# Shaping a nanobody against a Selenomonas PRD domain-containing protein

A glutamate projects from a helix of the target, a PRD domain-containing protein from Selenomonas, and the starting nanobody's CDR2 loop cradles it in hydrogen bonds. CDR1, CDR3 and part of the framework cover the surface nearby.

Target sequence, possibly one domain of the protein: MMLDAQFDVDMPEDEAGFIAMHLIDAQLDLKQPMADKILHLIEEISNIVRRTCGIEFDKDSLPYYRFVTHLKFFAQRMFSGVNPPQDDVDEEMEAMVQKKYQRAHECVEKIAAFLARKYRYAVSGDEQFYLMIHIAKIIRKSQE

Starting nanobody: EVQLVESGGGLVQAGGSLRLSCVASGITLGSWPNAWYRQPPGNERDWVATIGTTITVAADSVKGRFTVSRDNAKNTLYLQMNSLEPEDTATYYCWDSKKGIWGQGTLVTVSS

Co-folded model of the target and the binder:
């Protein structure tokens, strides 16, 4: 048996994250070009997070799975032109969270600028707020 | 009522300068990013510059010529446009990310 050759040495050890991305694809009723655009966008945003926050993803973690799942639905809304949901989050609470998670806030602002530049997409404050929460959890996980 | 009102557009010669203002009412600027976009005649709306709490960035086509700024005490977003070129001709829109709203736009025409 050729087990010493390890079929694709890069077979993911973080199967939860890898499986989640594949399940997201399978659960979306997307044409092939749309699915490719969504996956590419997830990669682009993930690279911004990794570089800006100076972290590596734990792809076996629940925070990573939730982050990728959030990105998939965000990308689907963005490319389909669906209006983002409105949430009446208290402004004082938003400011407190922004101050507490400054690294995540900086990252979200860079993501928003990237999406504006490349995709001409104006990311709403509500979308930025929820993205910031997910990124903050990723940063916290990376420090364990 | 929540609204953004742009002003300061007009006709200017190439090489000239113009300062756009966007006054917000019904919302308070400063907590979330604000941006300028522009729509050239017959084209789609295109991103110009964004100012947030931690970053200020501009599109490559206007970098070094346009400066976005924000005066939170006056609840106003600004776009200083220098070294204007005919390709900068467009309707300029103010955008607020917190409420996801746009202003009505102000026309800038740059003549050669």
């Amino acid at each position: 048996m050729m087990l010493d050759a390890q079929f694709d040495v890069d077979m993911p050890e973080d199967e939860a994250g890898f499986i989640a991305m594949h399940l997201i694809d399978a659960q979306l009723d997307l044409k092939q070009p749309m699915a490719d655009k969504i996956l590419h966008l997830i990669e682009e945003i993930s690279n911004i997070v990794r570089r800006t926050c100076g972290i590596e993803f734990d792809k076996d973690s629940l925070p990573y799975y939730r982050f990728v799942t959030h990105l998939k639905f965000f990308a689907q809304r963005m490319f389909s032109g669906v209006n983002p949901p409105q949430d009446d989050v208290d402004e004082e609470m938003e400011a407190m969270v922004q101050k507490k998670y400054q690294r995540a806030h900086e990252c979200v602002e860079k993501i928003a600028a990237f999406l504006a530049r490349k995709y001409r997409y104006a990311v709403s404050g509500d979308e930025q707020f929820y993205l910031m929460i997910h990124i903050a959890k990723i940063i916290r996980k990376s420090q364990e | 009522e929540v609204q953004l009102v742009e002003s300061g557009g007009g006709l200017v010669q190439a090489g000239g300068s113009l300062r756009l203002s966007c006054v917000a009412s019904g919302i308070t600027l400063g907590s979330w990013p604000n941006a300028w976009y522009r729509q050239p005649p017959g084209n789609e709306r295109d991103w110009v510059a964004t100012i947030g709490t931690t970053i200020t960035v501009a599109a490559d086509s206007v970098k070094g010529r346009f400066t976005v700024s924000r005066d939170n005490a006056k609840n106003t977003l600004y776009l200083q446009m220098n070294s204007l070129e005919p390709e900068d001709t467009a309707t300029y829109y103010c955008w607020d990310s917190k409420k996801g709203i746009w202003g009505q736009g102000t026309l800038v025409t740059v003549s050669s």

Residues are numbered sequentially along each chain, not by an antibody scheme. Every structure and outcome here comes from computation, and none from a laboratory measurement. Each round makes a mutation in the template, the best design so far.

## Round 1

Problem: What does glycine in place of Ser97 do in the binder's CDR3?

Solution: It is predicted to weaken binding. Ser97 forms a backbone-to-backbone hydrogen bond with target Gly125, whereas the mutant cannot be placed reliably. Glycine's flexibility may loosen the loop.

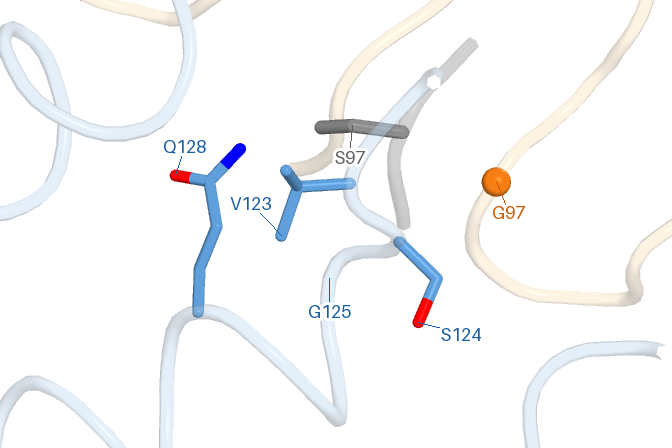
Glycine (orange) in place of binder Ser97 (gray), with target Val123, Ser124, Gly125 and Gln128 in blue. Dashes in these pictures mark polar contacts in a single prediction; some don't hold up in repeat predictions, and the text doesn't count them.

## Round 2

Problem: How does valine in place of Trp95, also in CDR3, fare?

Solution: This mutation is expected to hurt. Trp95 lies against target Ala122, Val123 and Ser124. The mutant yields no trustworthy complex, but valine is probably too small to cover that stretch.

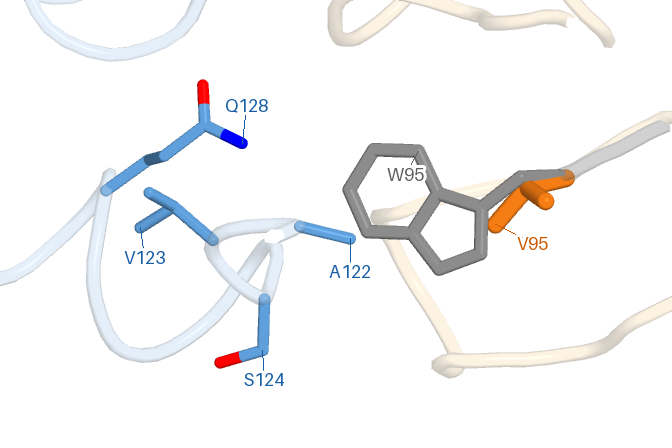
Valine in place of binder Trp95, beside target Ala122, Val123 and Ser124.

## Round 3

Problem: What follows from arginine in place of Lys98 in CDR3?

Solution: It is predicted to be tolerated, with no real gain, so the template stands. Arginine keeps lysine's salt bridge to target Glu94 and adds packing against Glu91, which appears to count for little.

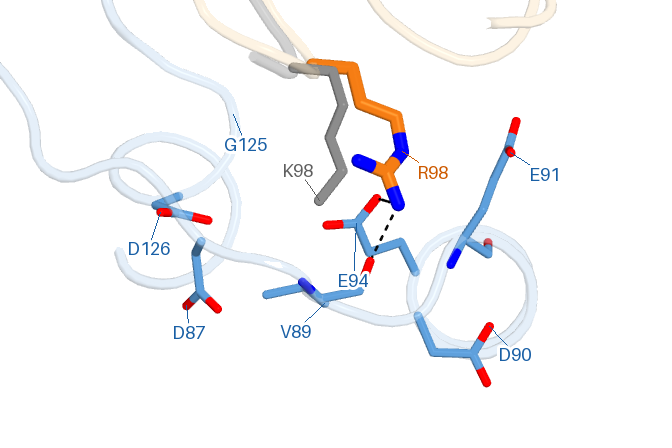
Arginine in place of binder Lys98, near target Val89, Glu91 and Glu94.

## Round 4

Problem: What is the effect of arginine in place of Ser97 in CDR3?

Solution: The result is a predicted loss. Serine's backbone bonds to target Gly125, but with arginine the binding arrangement becomes uncertain. Since glycine also fares worse, the position may suit a small side chain better than a bulky one or none.

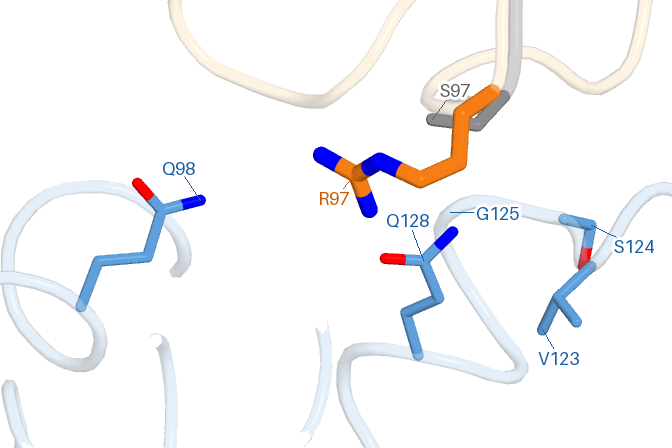
Arginine in place of binder Ser97, with target Gln98, Ser124, Gly125 and Gln128.

## Round 5

Problem: In CDR2, what comes of lysine in place of Thr53?

Solution: It is predicted to strengthen binding greatly, and the mutant becomes the template. Lysine retains the packing against target His105 and the backbone hydrogen bond to Glu109, while trading threonine's side-chain bond to Glu109 for one to Gln98. A long, positive side chain plausibly suits this glutamate-rich surface. The gain comes even though binder Pro33 loses touch with target Gln128, and binder Trp95 with target Val123.

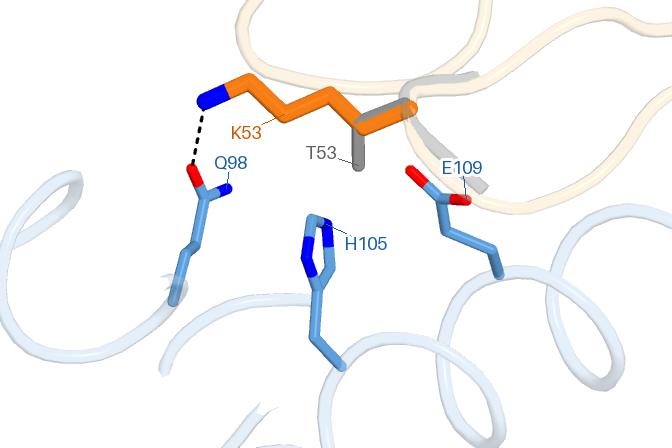
Lysine in place of binder Thr53, with target Gln98, His105 and Glu109.

## Round 6

Problem: How does isoleucine in place of Ser31 play out in CDR1?

Solution: It is expected to help and is carried forward. The backbone hydrogen bond to target Gln98 persists, and isoleucine now rests against Glu91 and Glu94, probably using the nonpolar stems of those glutamates. Meanwhile, binder Lys98 exchanges a salt bridge with target Glu91 for a hydrogen bond to the backbone of Val89.

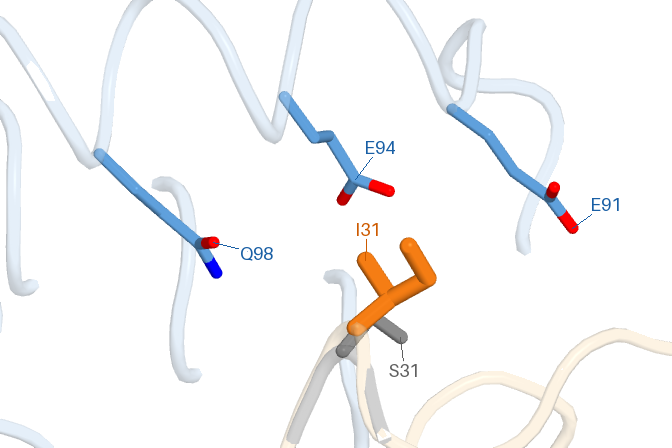
Isoleucine in place of binder Ser31, beside target Glu91, Glu94 and Gln98.

## Round 7

Problem: What does valine in place of Pro33 do in CDR1?

Solution: This is a predicted gain, and Val33 joins the template. Proline touches only target Glu109, while valine also reaches Ala112, a natural partner for its methyl groups. Binder Trp32 picks up target Gln98 and lets go of Val108, and binder Ser97 meets target Ser124, so some benefit may come from the interface resettling.

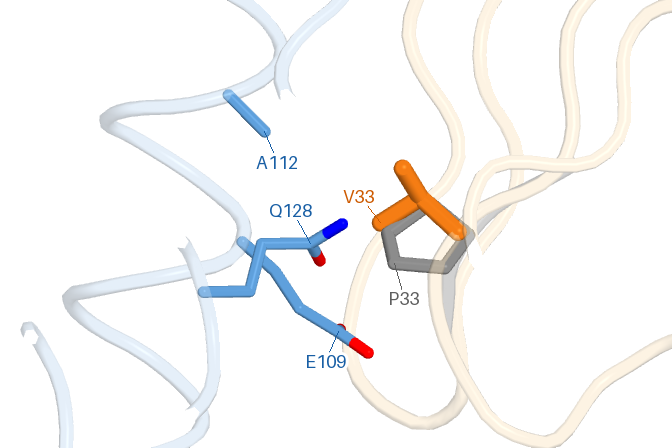
Valine in place of binder Pro33, with target Glu109, Ala112 and Gln128.

## Round 8

Problem: How does arginine in place of Lys53 compare in CDR2?

Solution: It is predicted to be harmless but no better, and lysine stays. Arginine holds on to target His105 and Glu109 but loses Gln98, while binder Val57 gains contact with target Ala113. This suggests that length or positive charge, which both residues offer, matters more than the particular bond to Gln98.

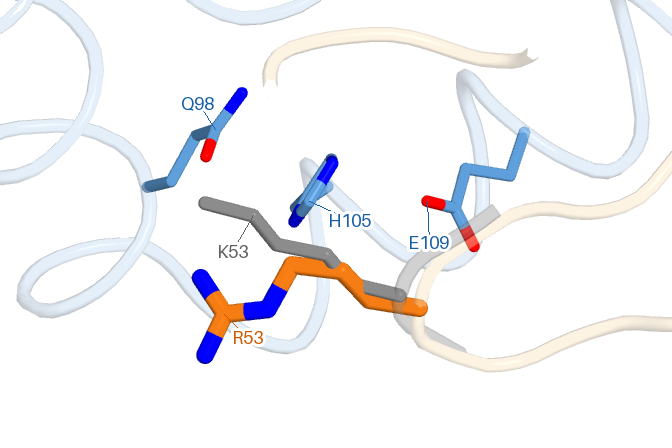
Arginine in place of binder Lys53, with target Gln98, His105 and Glu109.

## Round 9

Problem: On the present template, what does glycine in place of Ser97 do in CDR3?

Solution: It is predicted to be harmful here too. The backbone bond to target Gly125 survives, but serine's packing against Ser124 and its hydrogen bond to Gln128 vanish, implying that the small polar side chain itself contributes. The salt bridge from binder Glu44 to target Arg120 also disappears.

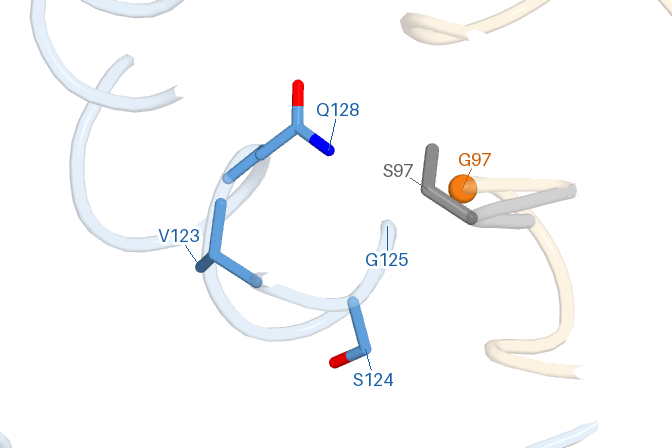
Glycine in place of binder Ser97, near target Ser124, Gly125 and Gln128.

## Round 10

Problem: What happens with tryptophan in place of Lys98 in CDR3?

Solution: Predicted binding is about the same, and the template is kept. Tryptophan gives up the salt bridge to target Glu94 and the hydrogen bond to Val89, and lies against Glu91 and Glu94. Other contacts shift both ways: binder Thr28 gains a hydrogen bond to target Glu91, for example, while binder Ile55 loses its bond to target Glu109. The new contacts may offset the lost ones.

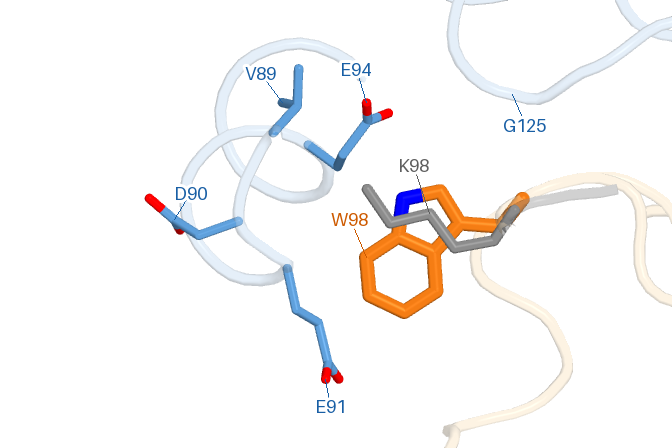
Tryptophan in place of binder Lys98, near target Val89, Glu91 and Glu94.

## Round 11

Problem: What is the effect of lysine in place of Gly52 in CDR2?

Solution: It is predicted to be severely damaging. Gly52 only grazes target Glu109, yet the mutant has no dependable placement. There may be no room for a side chain, even one whose charge complements the glutamate.

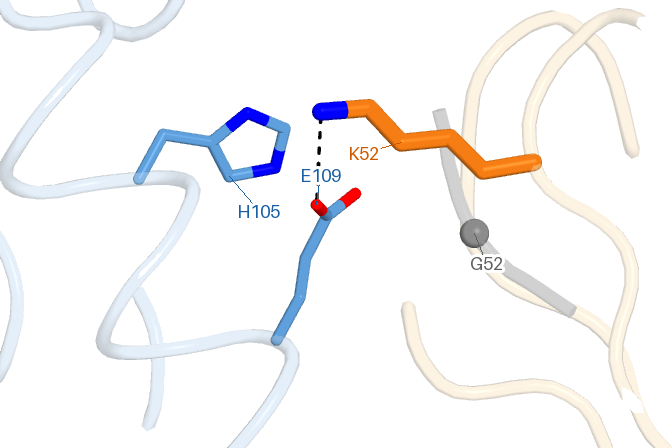
Lysine in place of binder Gly52, with target His105 and Glu109.

## Round 12

Problem: How does the shorter, neutral asparagine fare in place of the binder's Gly52?

Solution: This too is a large predicted loss. Glycine's faint contact with target Glu109 gives way to a complex too uncertain to interpret. Lysine's charge is therefore unlikely to explain the previous result alone.

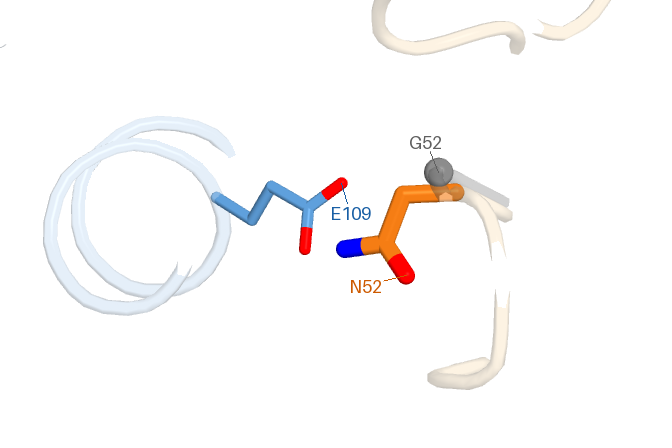
Asparagine in place of binder Gly52, beside target Glu109.

## Round 13

Problem: What comes of arginine in place of Lys99 in CDR3?

Solution: The mutation is predicted to be neutral and is not adopted. Lysine forms a salt bridge with target Asp88, whereas arginine merely brushes Gln86. That bridge to a target loop seems dispensable, as exposed charge pairs often are.

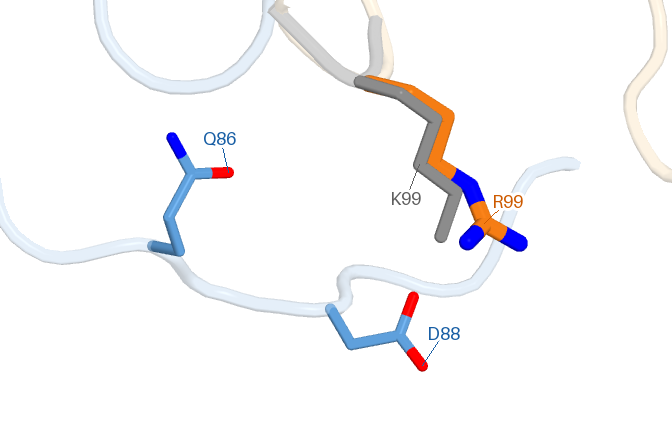
Arginine in place of binder Lys99, with target Gln86 and Asp88.

## Round 14

Problem: What does the nonpolar leucine do in place of the binder's Gly52?

Solution: It is expected to hurt badly. Glycine sits just within reach of target Glu109, and with leucine no credible arrangement emerges. Charged, polar and nonpolar replacements all fare alike, suggesting that CDR2 needs either glycine's tiny size or the backbone angles it permits.

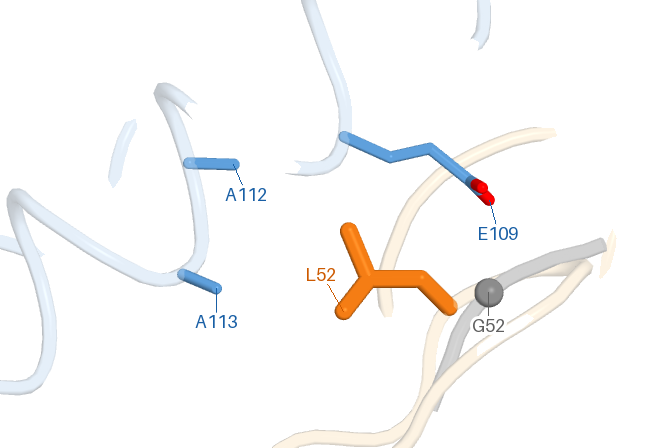
Leucine in place of binder Gly52, near target Glu109, Ala112 and Ala113.

## Round 15

Problem: How does arginine in place of Ile31 play out in CDR1?

Solution: It is predicted to weaken binding. The backbone bond to target Gln98 remains, but packing against Glu91 and Glu94 is lost and no salt bridge replaces it. Binder Ile55 also loses its backbone bond to target Glu109, and binder Lys99 its bridge to target Asp88. Nonpolar fit seems to matter more here than opposite charge.

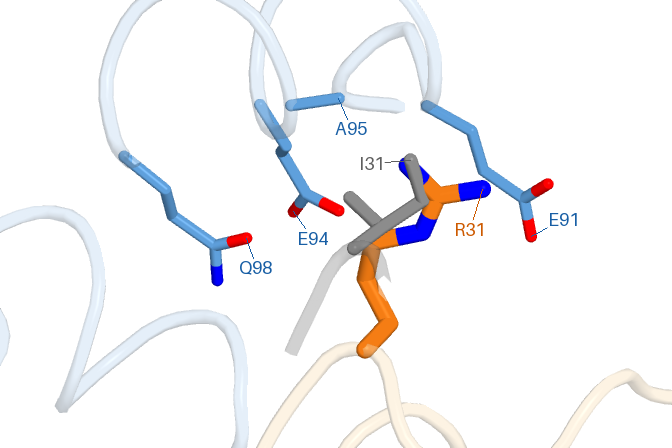
Arginine in place of binder Ile31, with target Glu91, Glu94 and Gln98.

## Round 16

Problem: What follows from glutamate in place of Trp32 in CDR1?

Solution: The predicted loss is large. Trp32 hydrogen-bonds to target Glu94 and nestles among Glu94, Gln98, His105, Gly125, Gln128, Phe129 and Met132. Glutamate forfeits that packing and brings a negative charge close to Glu94, probably adding repulsion to an emptied pocket. Binder Ile31 and Lys53 also lose their hydrogen bonds to target Gln98.

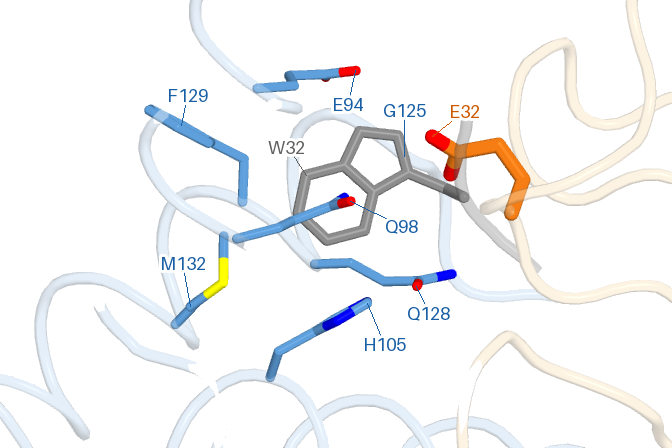
Glutamate in place of binder Trp32, among target Glu94, Gln98, His105, Gln128, Phe129 and Met132.

## Round 17

Problem: What happens with valine in place of Ile55 in CDR2?

Solution: It is predicted to be tolerated without benefit, so isoleucine remains. Valine preserves the backbone bond and packing with target Glu109 but no longer reaches Lys110, a contact that appears to be minor.

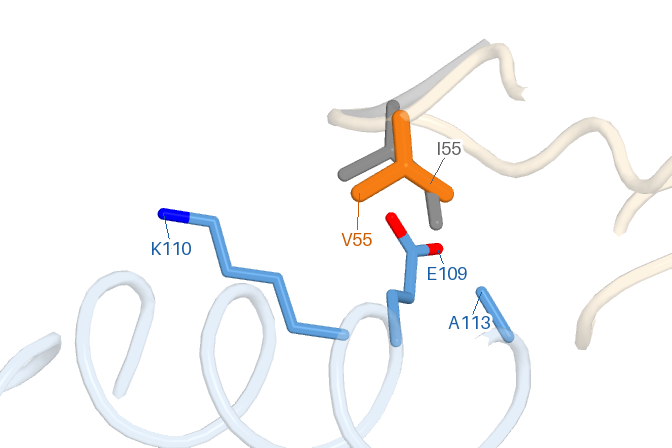
Valine in place of binder Ile55, with target Glu109, Lys110 and Ala113.

## The resulting design

The best design is the template from round 7, with isoleucine in place of Ser31, valine in place of Pro33 and lysine in place of Thr53. Its interface is modelled with confidence, and it is predicted to bind far better than the starting nanobody.

Final sequence: EVQLVESGGGLVQAGGSLRLSCVASGITLGIWVNAWYRQPPGNERDWVATIGKTITVAADSVKGRFTVSRDNAKNTLYLQMNSLEPEDTATYYCWDSKKGIWGQGTLVTVSS

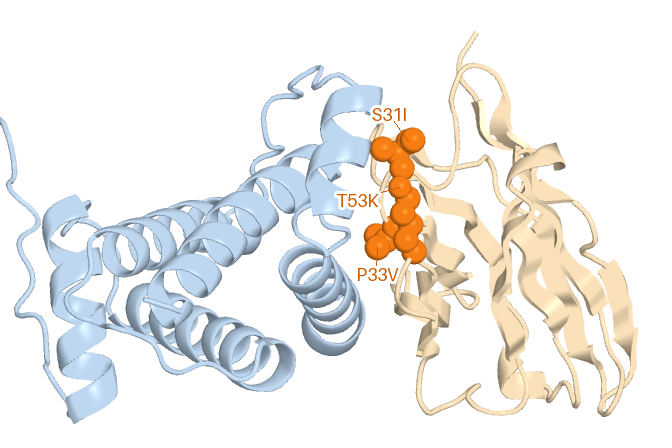
The whole final complex, with the target pale blue, the binder pale orange and the side chains that differ from the start as orange spheres.

## What this target wants from a binder

In CDR1, the predictions favor tryptophan at 32, filling the pocket between target Glu94 and Phe129, flanked by branched nonpolar residues at 31 and 33. In CDR2, they favor glycine at 52 and a long, positive side chain at 53, with the backbone of residues 53 to 55 holding target Glu109.

In CDR3, they favor a broad aromatic ring at 95 over target Ala122, and a small, polar serine at 97 beside target Gly125 and Gln128. The binder's Glu44, Asp46, Trp47 and Asp60 meet the target's Arg117 and Arg120 patch in the model, although no round tests these framework residues. Binder positions 55, 98 and 99 accept the replacements tried.

Above all, the predictions argue against a side chain at binder position 52 or an acid at 32. They also disfavor valine at 95, glycine or arginine at 97, and arginine at 31. Even on this acidic surface, added positive charge is expected to help only where the side chain fits.